User: The target is an HTH LytTR-type domain-containing protein from Spirosomataceae, with this sequence: MKTDIENHVHLGSRIHVAPHTILVLKADQNYTEIILTDGSKILSSTTMGKIEKRLEDYNFFRPNRSTIINLDYFQRLQKAVSSSVIEMKKIGKEMVCPITVSRRRLPLFLAQIES

The starting design is a 65-residue minibinder: SEEELRRELAAVNMAFGISARMAARGNHERAAQLHEWAQAALRDHLRNVRRYRRARRSGLPVPSQ

Predicted starting complex, target first:
Amino acid sequence: MKTDIENHVHLGSRIHVAPHTILVLKADQNYTEIILTDGSKILSSTTMGKIEKRLEDYNFFRPNRSTIINLDYFQRLQKAVSSSVIEMKKIGKEMVCPITVSRRRLPLFLAQIES
Amino acid sequence: SEEELRRELAAVNMAFGISARMAARGNHERAAQLHEWAQAALRDHLRNVRRYRRARRSGLPVPSQ
Repeated sequence: MKTDIENHVHLGSRIHVAPHTILVLKADQNYTEIILTDGSKILSSTTMGKIEKRLEDYNFFRPNRSTIINLDYFQRLQKAVSSSVIEMKKIGKEMVCPITVSRRRLPLFLAQIES
Repeated sequence: SEEELRRELAAVNMAFGISARMAARGNHERAAQLHEWAQAALRDHLRNVRRYRRARRSGLPVPSQ
């Protein structure tokens, strides 16, 4: 139980979560929406950029300005018209809409999924 | 633009390389999925190259899509 707390990441004033419980993070106006693997959602006022840095040692990736994903739950990369989209694993009842990967971020994504 | 085409092709080639290395490590399902993406991305790239060449003959830049 203590080890679970020590393995938590601070994602806002009183928000501490274990990285493996995070599925996707989305920018929502002035907040960051943290969607967990159990389907629950947490709102944080911490910016996407700050959260990205706090998750840098874990298997997370920012495919575009509005989204950070946990690559442990990556399913497949699909080609759409003029873009590519990341499909996430279906976990429980939670369905994550396909996430656009920007052209500038695509090579970084490919490199990270290889390792 | 020409820079965008270069980045497209680089990503396609990178994906083919990664797929081959995944297959060599025994990760055949992931390798096949990435290979399928790379093939689709290559087809899209070749269409974009054709559009770029058409615009260059007319002297006008091709709008991004």

How does it sit on the target?

Model: Every structure and outcome here comes from computational prediction, with no binding measurements behind it. The binder's first helix lies along a target helix: Ala11 meets target Leu106, while Met14, Ala15 and Ile18 gather around target Leu110. Salt bridges flank this patch, from binder Glu4 to target Arg103 and from binder Arg21 to target Glu114. On the binder's second helix, Trp37 nestles among target Leu77, Gln78, Lys79, Ser84 and Leu106, and Asp44 pairs with that lysine.

User: Taking this binder as the incumbent, or best design so far, does mutating its Arg21 to Tyr make it better?

Model: No, it is predicted to be worse. Neutral tyrosine cannot replace the salt bridge and only grazes target Glu114. Binder Gln65 also loses its backbone hydrogen bond to target Arg103.

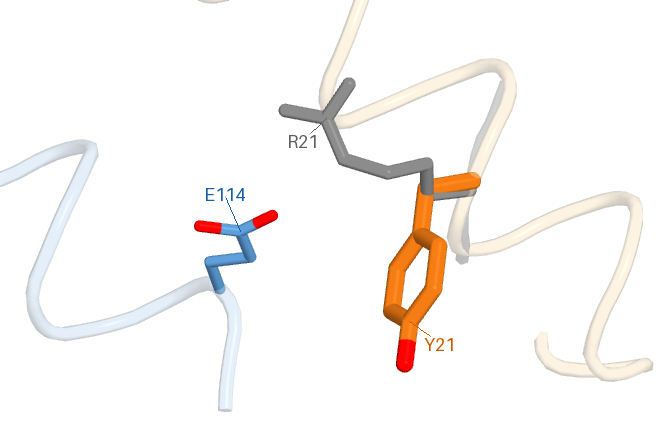
Binder Arg21 to Tyr beside target Glu114, with the old side chain gray, the new one orange and the target blue. Only one of the repeated predictions is pictured each time, with dashes for its possible hydrogen bonds; a bond that most other predictions lack is treated as absent in the text.

User: Is the Ile18 to Arg variant a stronger binder than the incumbent?

Model: No, it is predicted to be far weaker. Isoleucine rests against target Leu110 and Glu114, whereas the variant has no reliable placement. Arginine might seem a match for the glutamate, but its charge probably suits the leucine poorly.

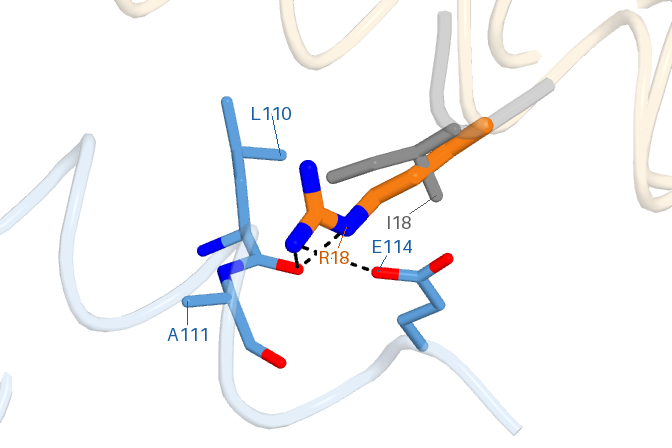
Ile18 to Arg near target Leu110, Ala111 and Glu114.

User: Is Arg21 to Phe likely to harm binding?

Model: Yes, it is predicted to be harmful. The ring lies against target Glu114 but forms no salt bridge. Both aromatic replacements fall short, suggesting that charge pairing matters more here than bulk.

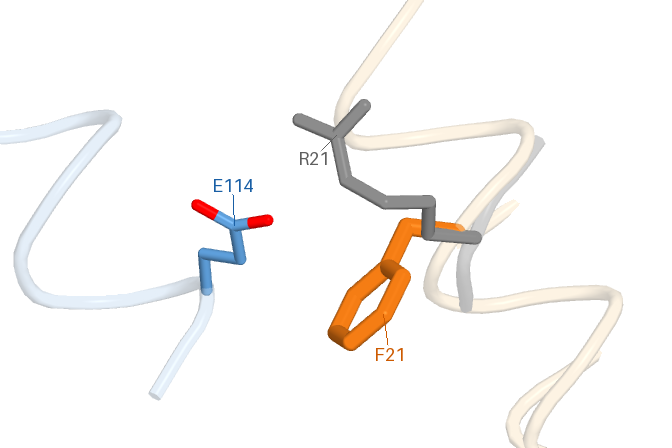
Arg21 to Phe beside target Glu114.

User: Does Ala15 to Met reduce the binder's hold on the target?

Model: Yes, the predicted hold is greatly reduced. Alanine's methyl group sits against target Leu110, and with methionine no dependable bound arrangement emerges. There may be too little room for a long side chain.

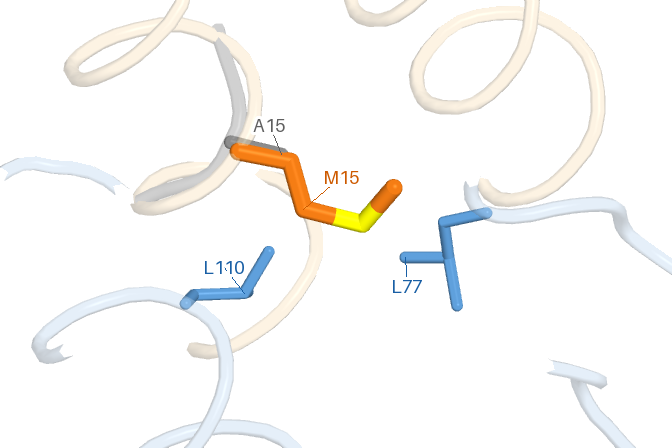
Ala15 to Met, overlaid on the incumbent's pose, near target Leu77 and Leu110.

User: What is the net effect of Ile18 to Glu together with Asp44 to Glu?

Model: A large net loss in predicted binding. The original residues touch target Leu110, Glu114 and Lys79, but the variant's position is uncertain. Binder Glu18 could sacrifice nonpolar contact and repel target Glu114, although the two mutations' effects cannot be separated.

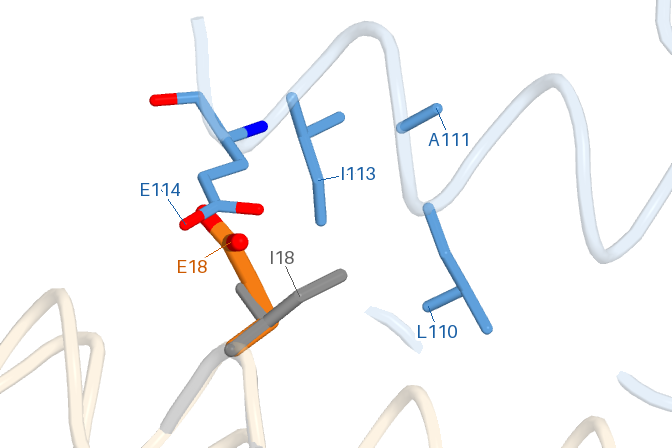
Ile18 to Glu, overlaid on the incumbent's pose, near target Leu110, Ala111, Ile113 and Glu114.

User: What's the likely effect of Arg21 to Tyr with Leu34 to Tyr?

Model: A large predicted loss in binding, with no convincing complex. Arg21 to Tyr is already unfavorable alone. Binder Leu34 only brushes target Leu77 and Leu110, and a bulkier ring there may add crowding to the missing salt bridge.

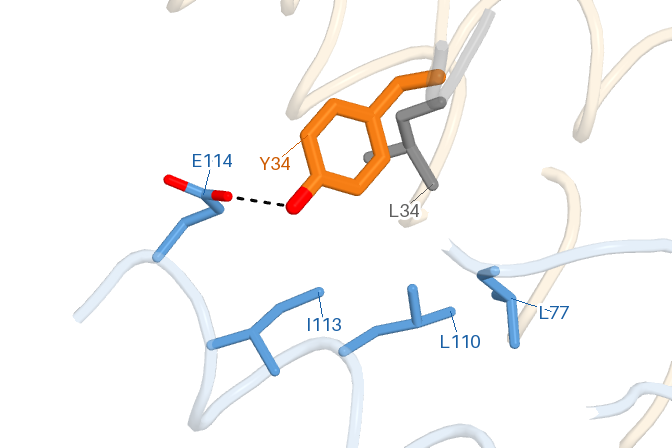
Leu34 to Tyr among target Leu77, Leu110, Ile113 and Glu114.

User: Do Ile18 to Asn and Trp37 to Tyr make a better binder?

Model: No, a far worse one in the prediction, which cannot place it reliably. The pair alters both the contact with target Leu110 and the ring between target Leu77 and Leu106. Added polarity at either site could be responsible.

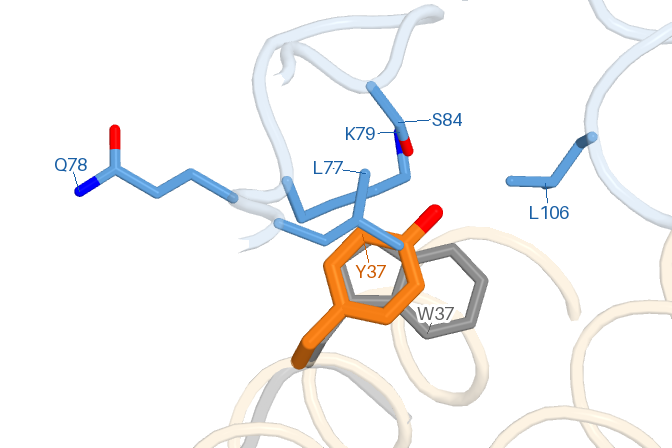
Trp37 to Tyr, overlaid on the incumbent's pose, among target Leu77, Gln78, Lys79, Ser84 and Leu106.

User: Is the variant with Trp37 to Lys and Asp44 to Met stronger than the incumbent?

Model: No, it is expected to be far weaker, and its contacts are unresolved. It gives up a broad aromatic surface and the acid paired with target Lys79, while adding positive charge near that lysine. Any of these could contribute.

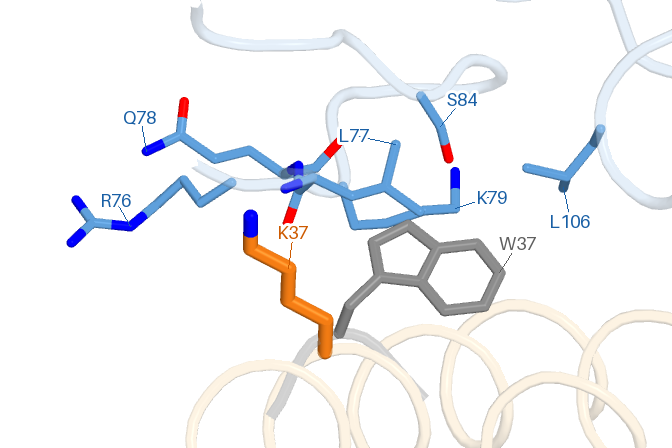
Trp37 to Lys, overlaid on the incumbent's pose, with target residues including Leu77, Lys79 and Leu106.

User: Is Ile18 to Tyr likely to be harmful?

Model: Yes, severely so in the prediction. Isoleucine's fit against target Leu110 and Glu114 gives way to an uncertain placement. Together with the arginine result, this suggests a need for a compact nonpolar side chain.

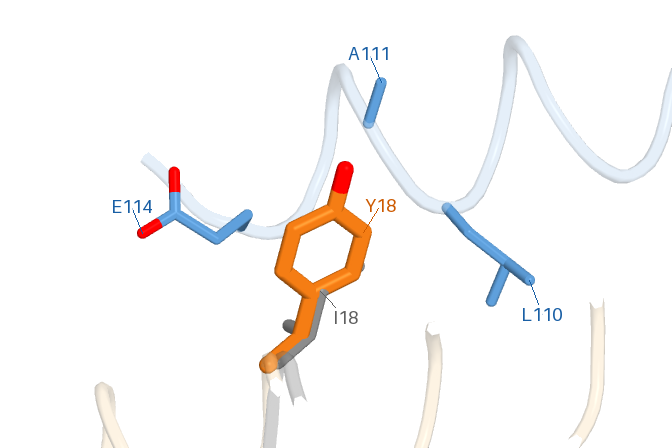
Ile18 to Tyr near target Leu110, Ala111 and Glu114.

User: Does Ala15 to Tyr loosen the binder's hold?

Model: Yes, the modelled hold is much weaker, with no trustworthy docking. Like methionine, tyrosine probably overfills the space where alanine meets target Leu110.

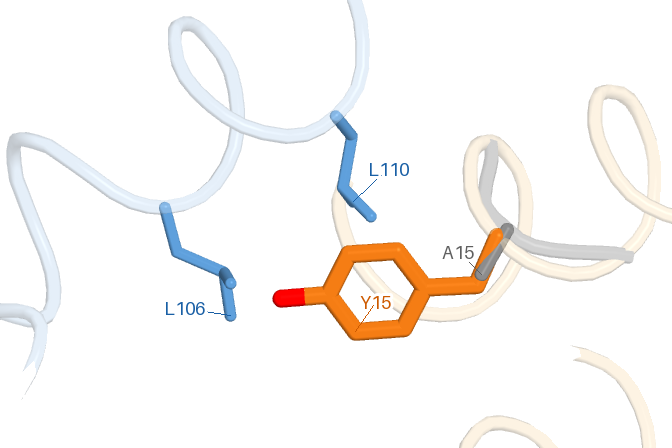
Ala15 to Tyr, overlaid on the incumbent's pose, near target Leu106 and Leu110.

User: What is the net effect of Glu4 to Phe with Met14 to Gln?

Model: A net gain in predicted binding, so this variant becomes the incumbent. Binder Phe4 trades a salt bridge for packing against target Arg103, and aromatic rings often suit arginine's flat, charged end. Binder Gln14 keeps methionine's contacts with target Pro107 and Leu110, loses the one with Ala111, and adds a hydrogen bond to the Pro107 backbone. Either mutation or both may supply the gain.

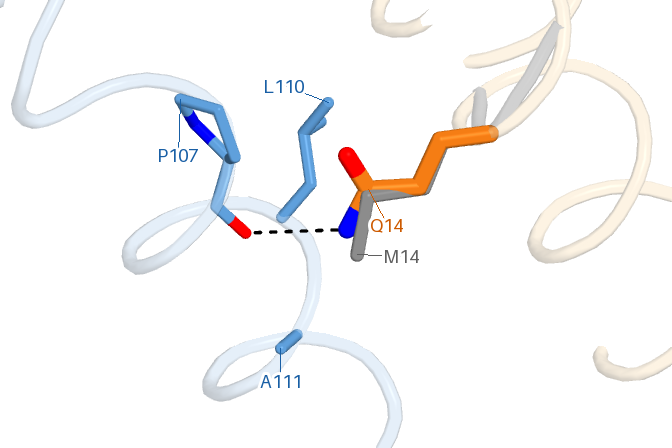
Met14 to Gln beside target Pro107, Leu110 and Ala111.

User: What's the likely effect of Trp37 to Phe?

Model: A predicted gain in binding, and the mutation carries forward. Phenylalanine touches the same five target residues as tryptophan, without the hydrogen bond to target Ser84. That bond appears dispensable, and the smaller ring may fit more comfortably.

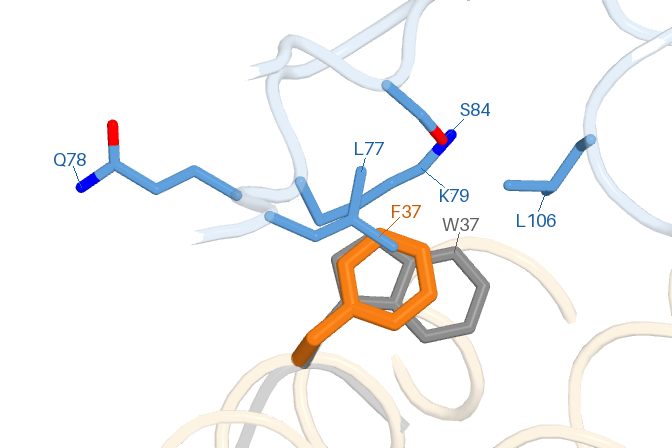
Trp37 to Phe among target Leu77, Gln78, Lys79, Ser84 and Leu106.

User: Do Phe4 to Gln and Arg25 to Ala improve the binder?

Model: No, it is predicted to be far worse. Gln4 hardly reaches target Arg103, where the ring rests in the incumbent. Ala25 loses arginine's salt bridge to target Glu114 and its hydrogen bond to that residue's backbone. A new salt bridge from binder Glu8 to target Arg103 apparently cannot offset the combined losses.

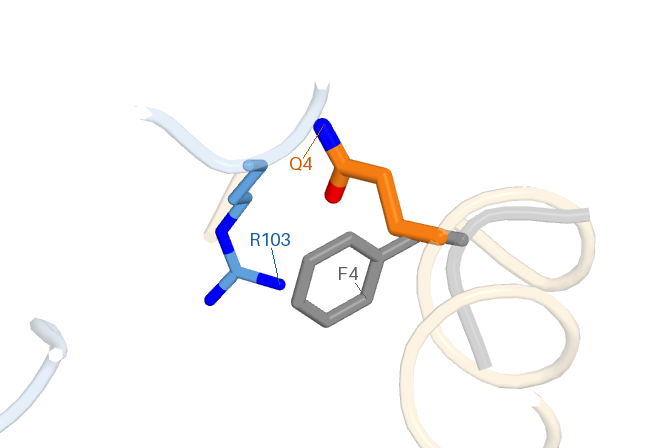
Phe4 to Gln beside target Arg103.

User: Is the variant with Phe4 to Glu and Ala15 to Val stronger than the incumbent?

Model: No, its computed binding is far weaker. Glu4 makes no lasting contact in place of the ring on target Arg103. Val15 still meets target Leu110, but binder Phe37 loses target Leu106, while binder Arg30 and Leu34 gain contacts with target Gln75 and Ile113, respectively. Valine's bulk may shift the binder, though neither mutation is isolated.

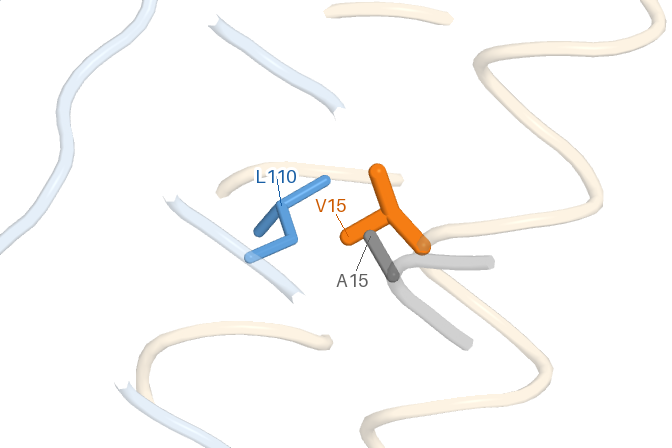
Ala15 to Val against target Leu110.

User: Is Phe37 to Trp with Asp44 to Glu likely to harm binding?

Model: Yes, it is expected to be harmful. Tryptophan regains its hydrogen bond to target Ser84, while Glu44 touches target Lys79 without aspartate's salt bridge. The result fits the earlier preference for phenylalanine, leaving the part played by Glu44 unclear.

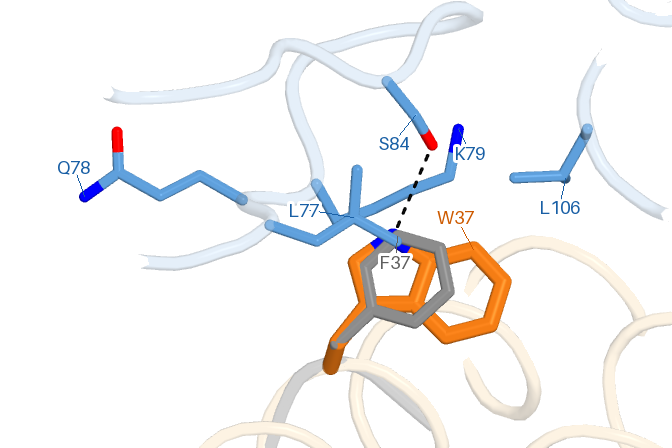
Phe37 to Trp among target Leu77, Gln78, Lys79, Ser84 and Leu106.

User: Does Gln33 to Asn reduce the binder's hold?

Model: No, the predicted hold becomes firmer, making this the incumbent. Glutamine only skims target Gln75 and Arg76, whereas the shorter asparagine settles against Arg76. Binder Arg30 also leaves target Phe74 and hydrogen bonds to the backbone of target Ile113. The shorter amide may let the second helix sit better.

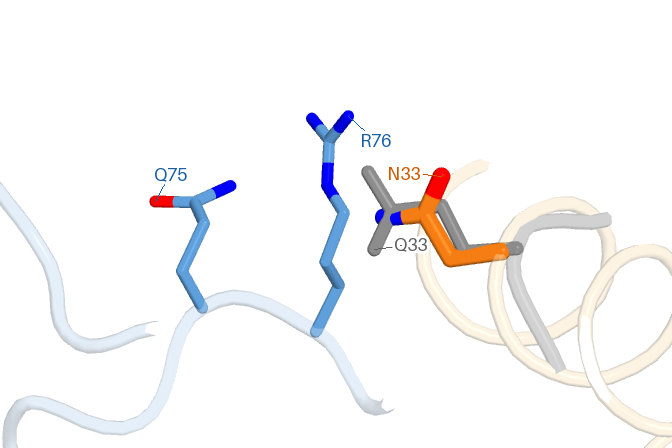
Gln33 to Asn beside target Gln75 and Arg76.

User: What is the net effect of Gln14 to Val?

Model: A net loss in modelled binding. Valine still touches target Leu110 but loses both the packing and the backbone hydrogen bond at target Pro107. Glutamine's reach and amide probably matter, although contacts also rearrange at binder Arg30, Asn33 and Leu34.

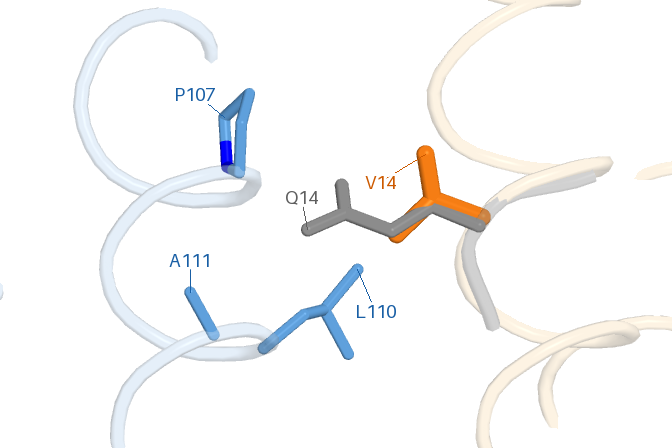
Gln14 to Val beside target Pro107, Leu110 and Ala111.

User: What's the likely effect of Arg25 to Ala alone?

Model: No real change is predicted, so the incumbent stays. One salt bridge to target Glu114 disappears, perhaps cheaply because binder Arg21 also pairs with it. This points toward Phe4 to Gln as the costly half of the earlier pair, though that variant lacks Asn33.

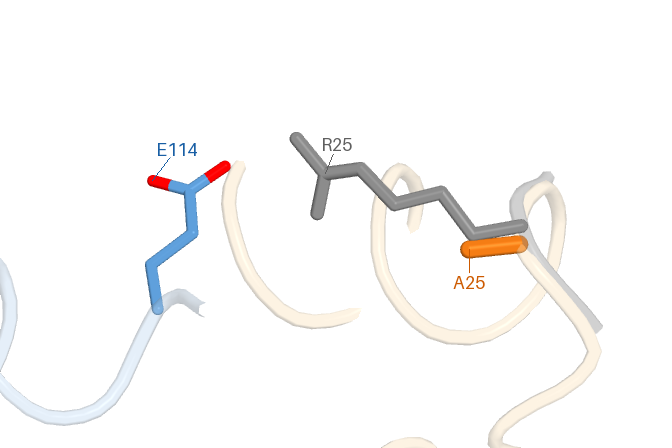
Arg25 to Ala near target Glu114.

User: Do Asp44 to Ile and Gln65 to Tyr make a better binder?

Model: No, predicted binding is about the same, and neither is kept. Ile44 gives up the salt bridge but lies against target Lys79 and Val81, so nonpolar contact may compensate. Tyr65 loses glutamine's contact with target Arg103, and binder Arg7 comes near the like-charged target Arg104. Opposing effects could be cancelling.

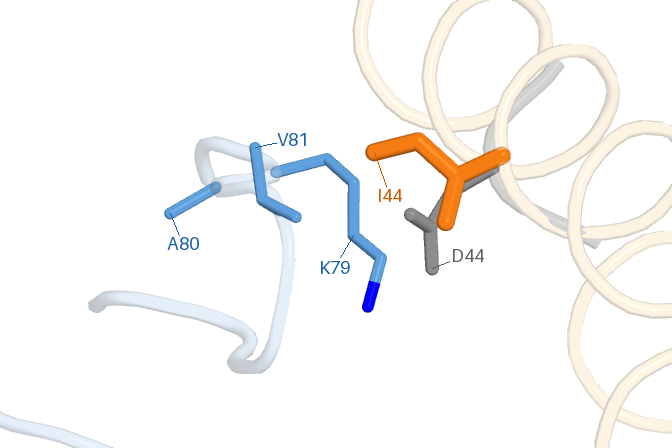
Asp44 to Ile near target Lys79, Ala80 and Val81.

User: Which design is best overall?

Model: The incumbent carrying Glu4 to Phe, Met14 to Gln, Gln33 to Asn and Trp37 to Phe. It is predicted to bind far better than the start, with a confidently modelled interface.

Its sequence is: SEEFLRRELAAVNQAFGISARMAARGNHERAANLHEFAQAALRDHLRNVRRYRRARRSGLPVPSQ

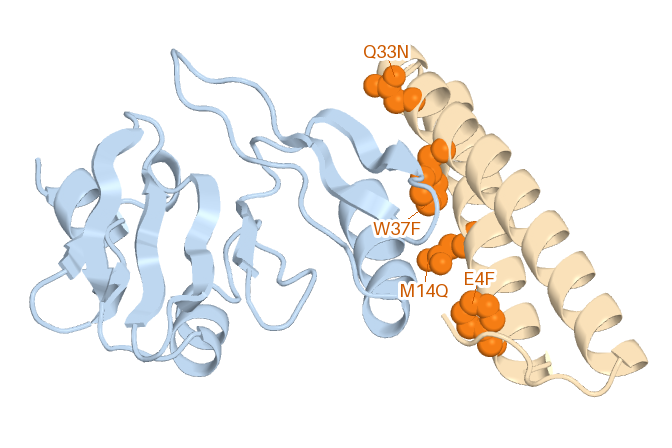
The final complex, with the target pale blue, the binder pale orange and side chains that differ from the start as orange spheres.

User: What does this target want from a binder?

Model: The predictions favor a close nonpolar fit around target Leu110, made by a tiny Ala15 and a compact Ile18 on the binder. Beside them, binder Gln14 offers an amide to the backbone of target Pro107. At the ends of this patch, they favor positive Arg21 opposite target Glu114 and aromatic Phe4 against target Arg103, although the evidence for Phe4 comes only from paired mutations.

On the binder's second helix, they prefer phenylalanine to tryptophan at position 37, between the target's strands and Leu106, and the shorter amide Asn33 against target Arg76. Binder positions 25, 44 and 65 appear more tolerant.

The changes they argue against are bulk at binder position 15, charged or large polar side chains at 18, aromatic replacements for Arg21, and valine in place of Gln14.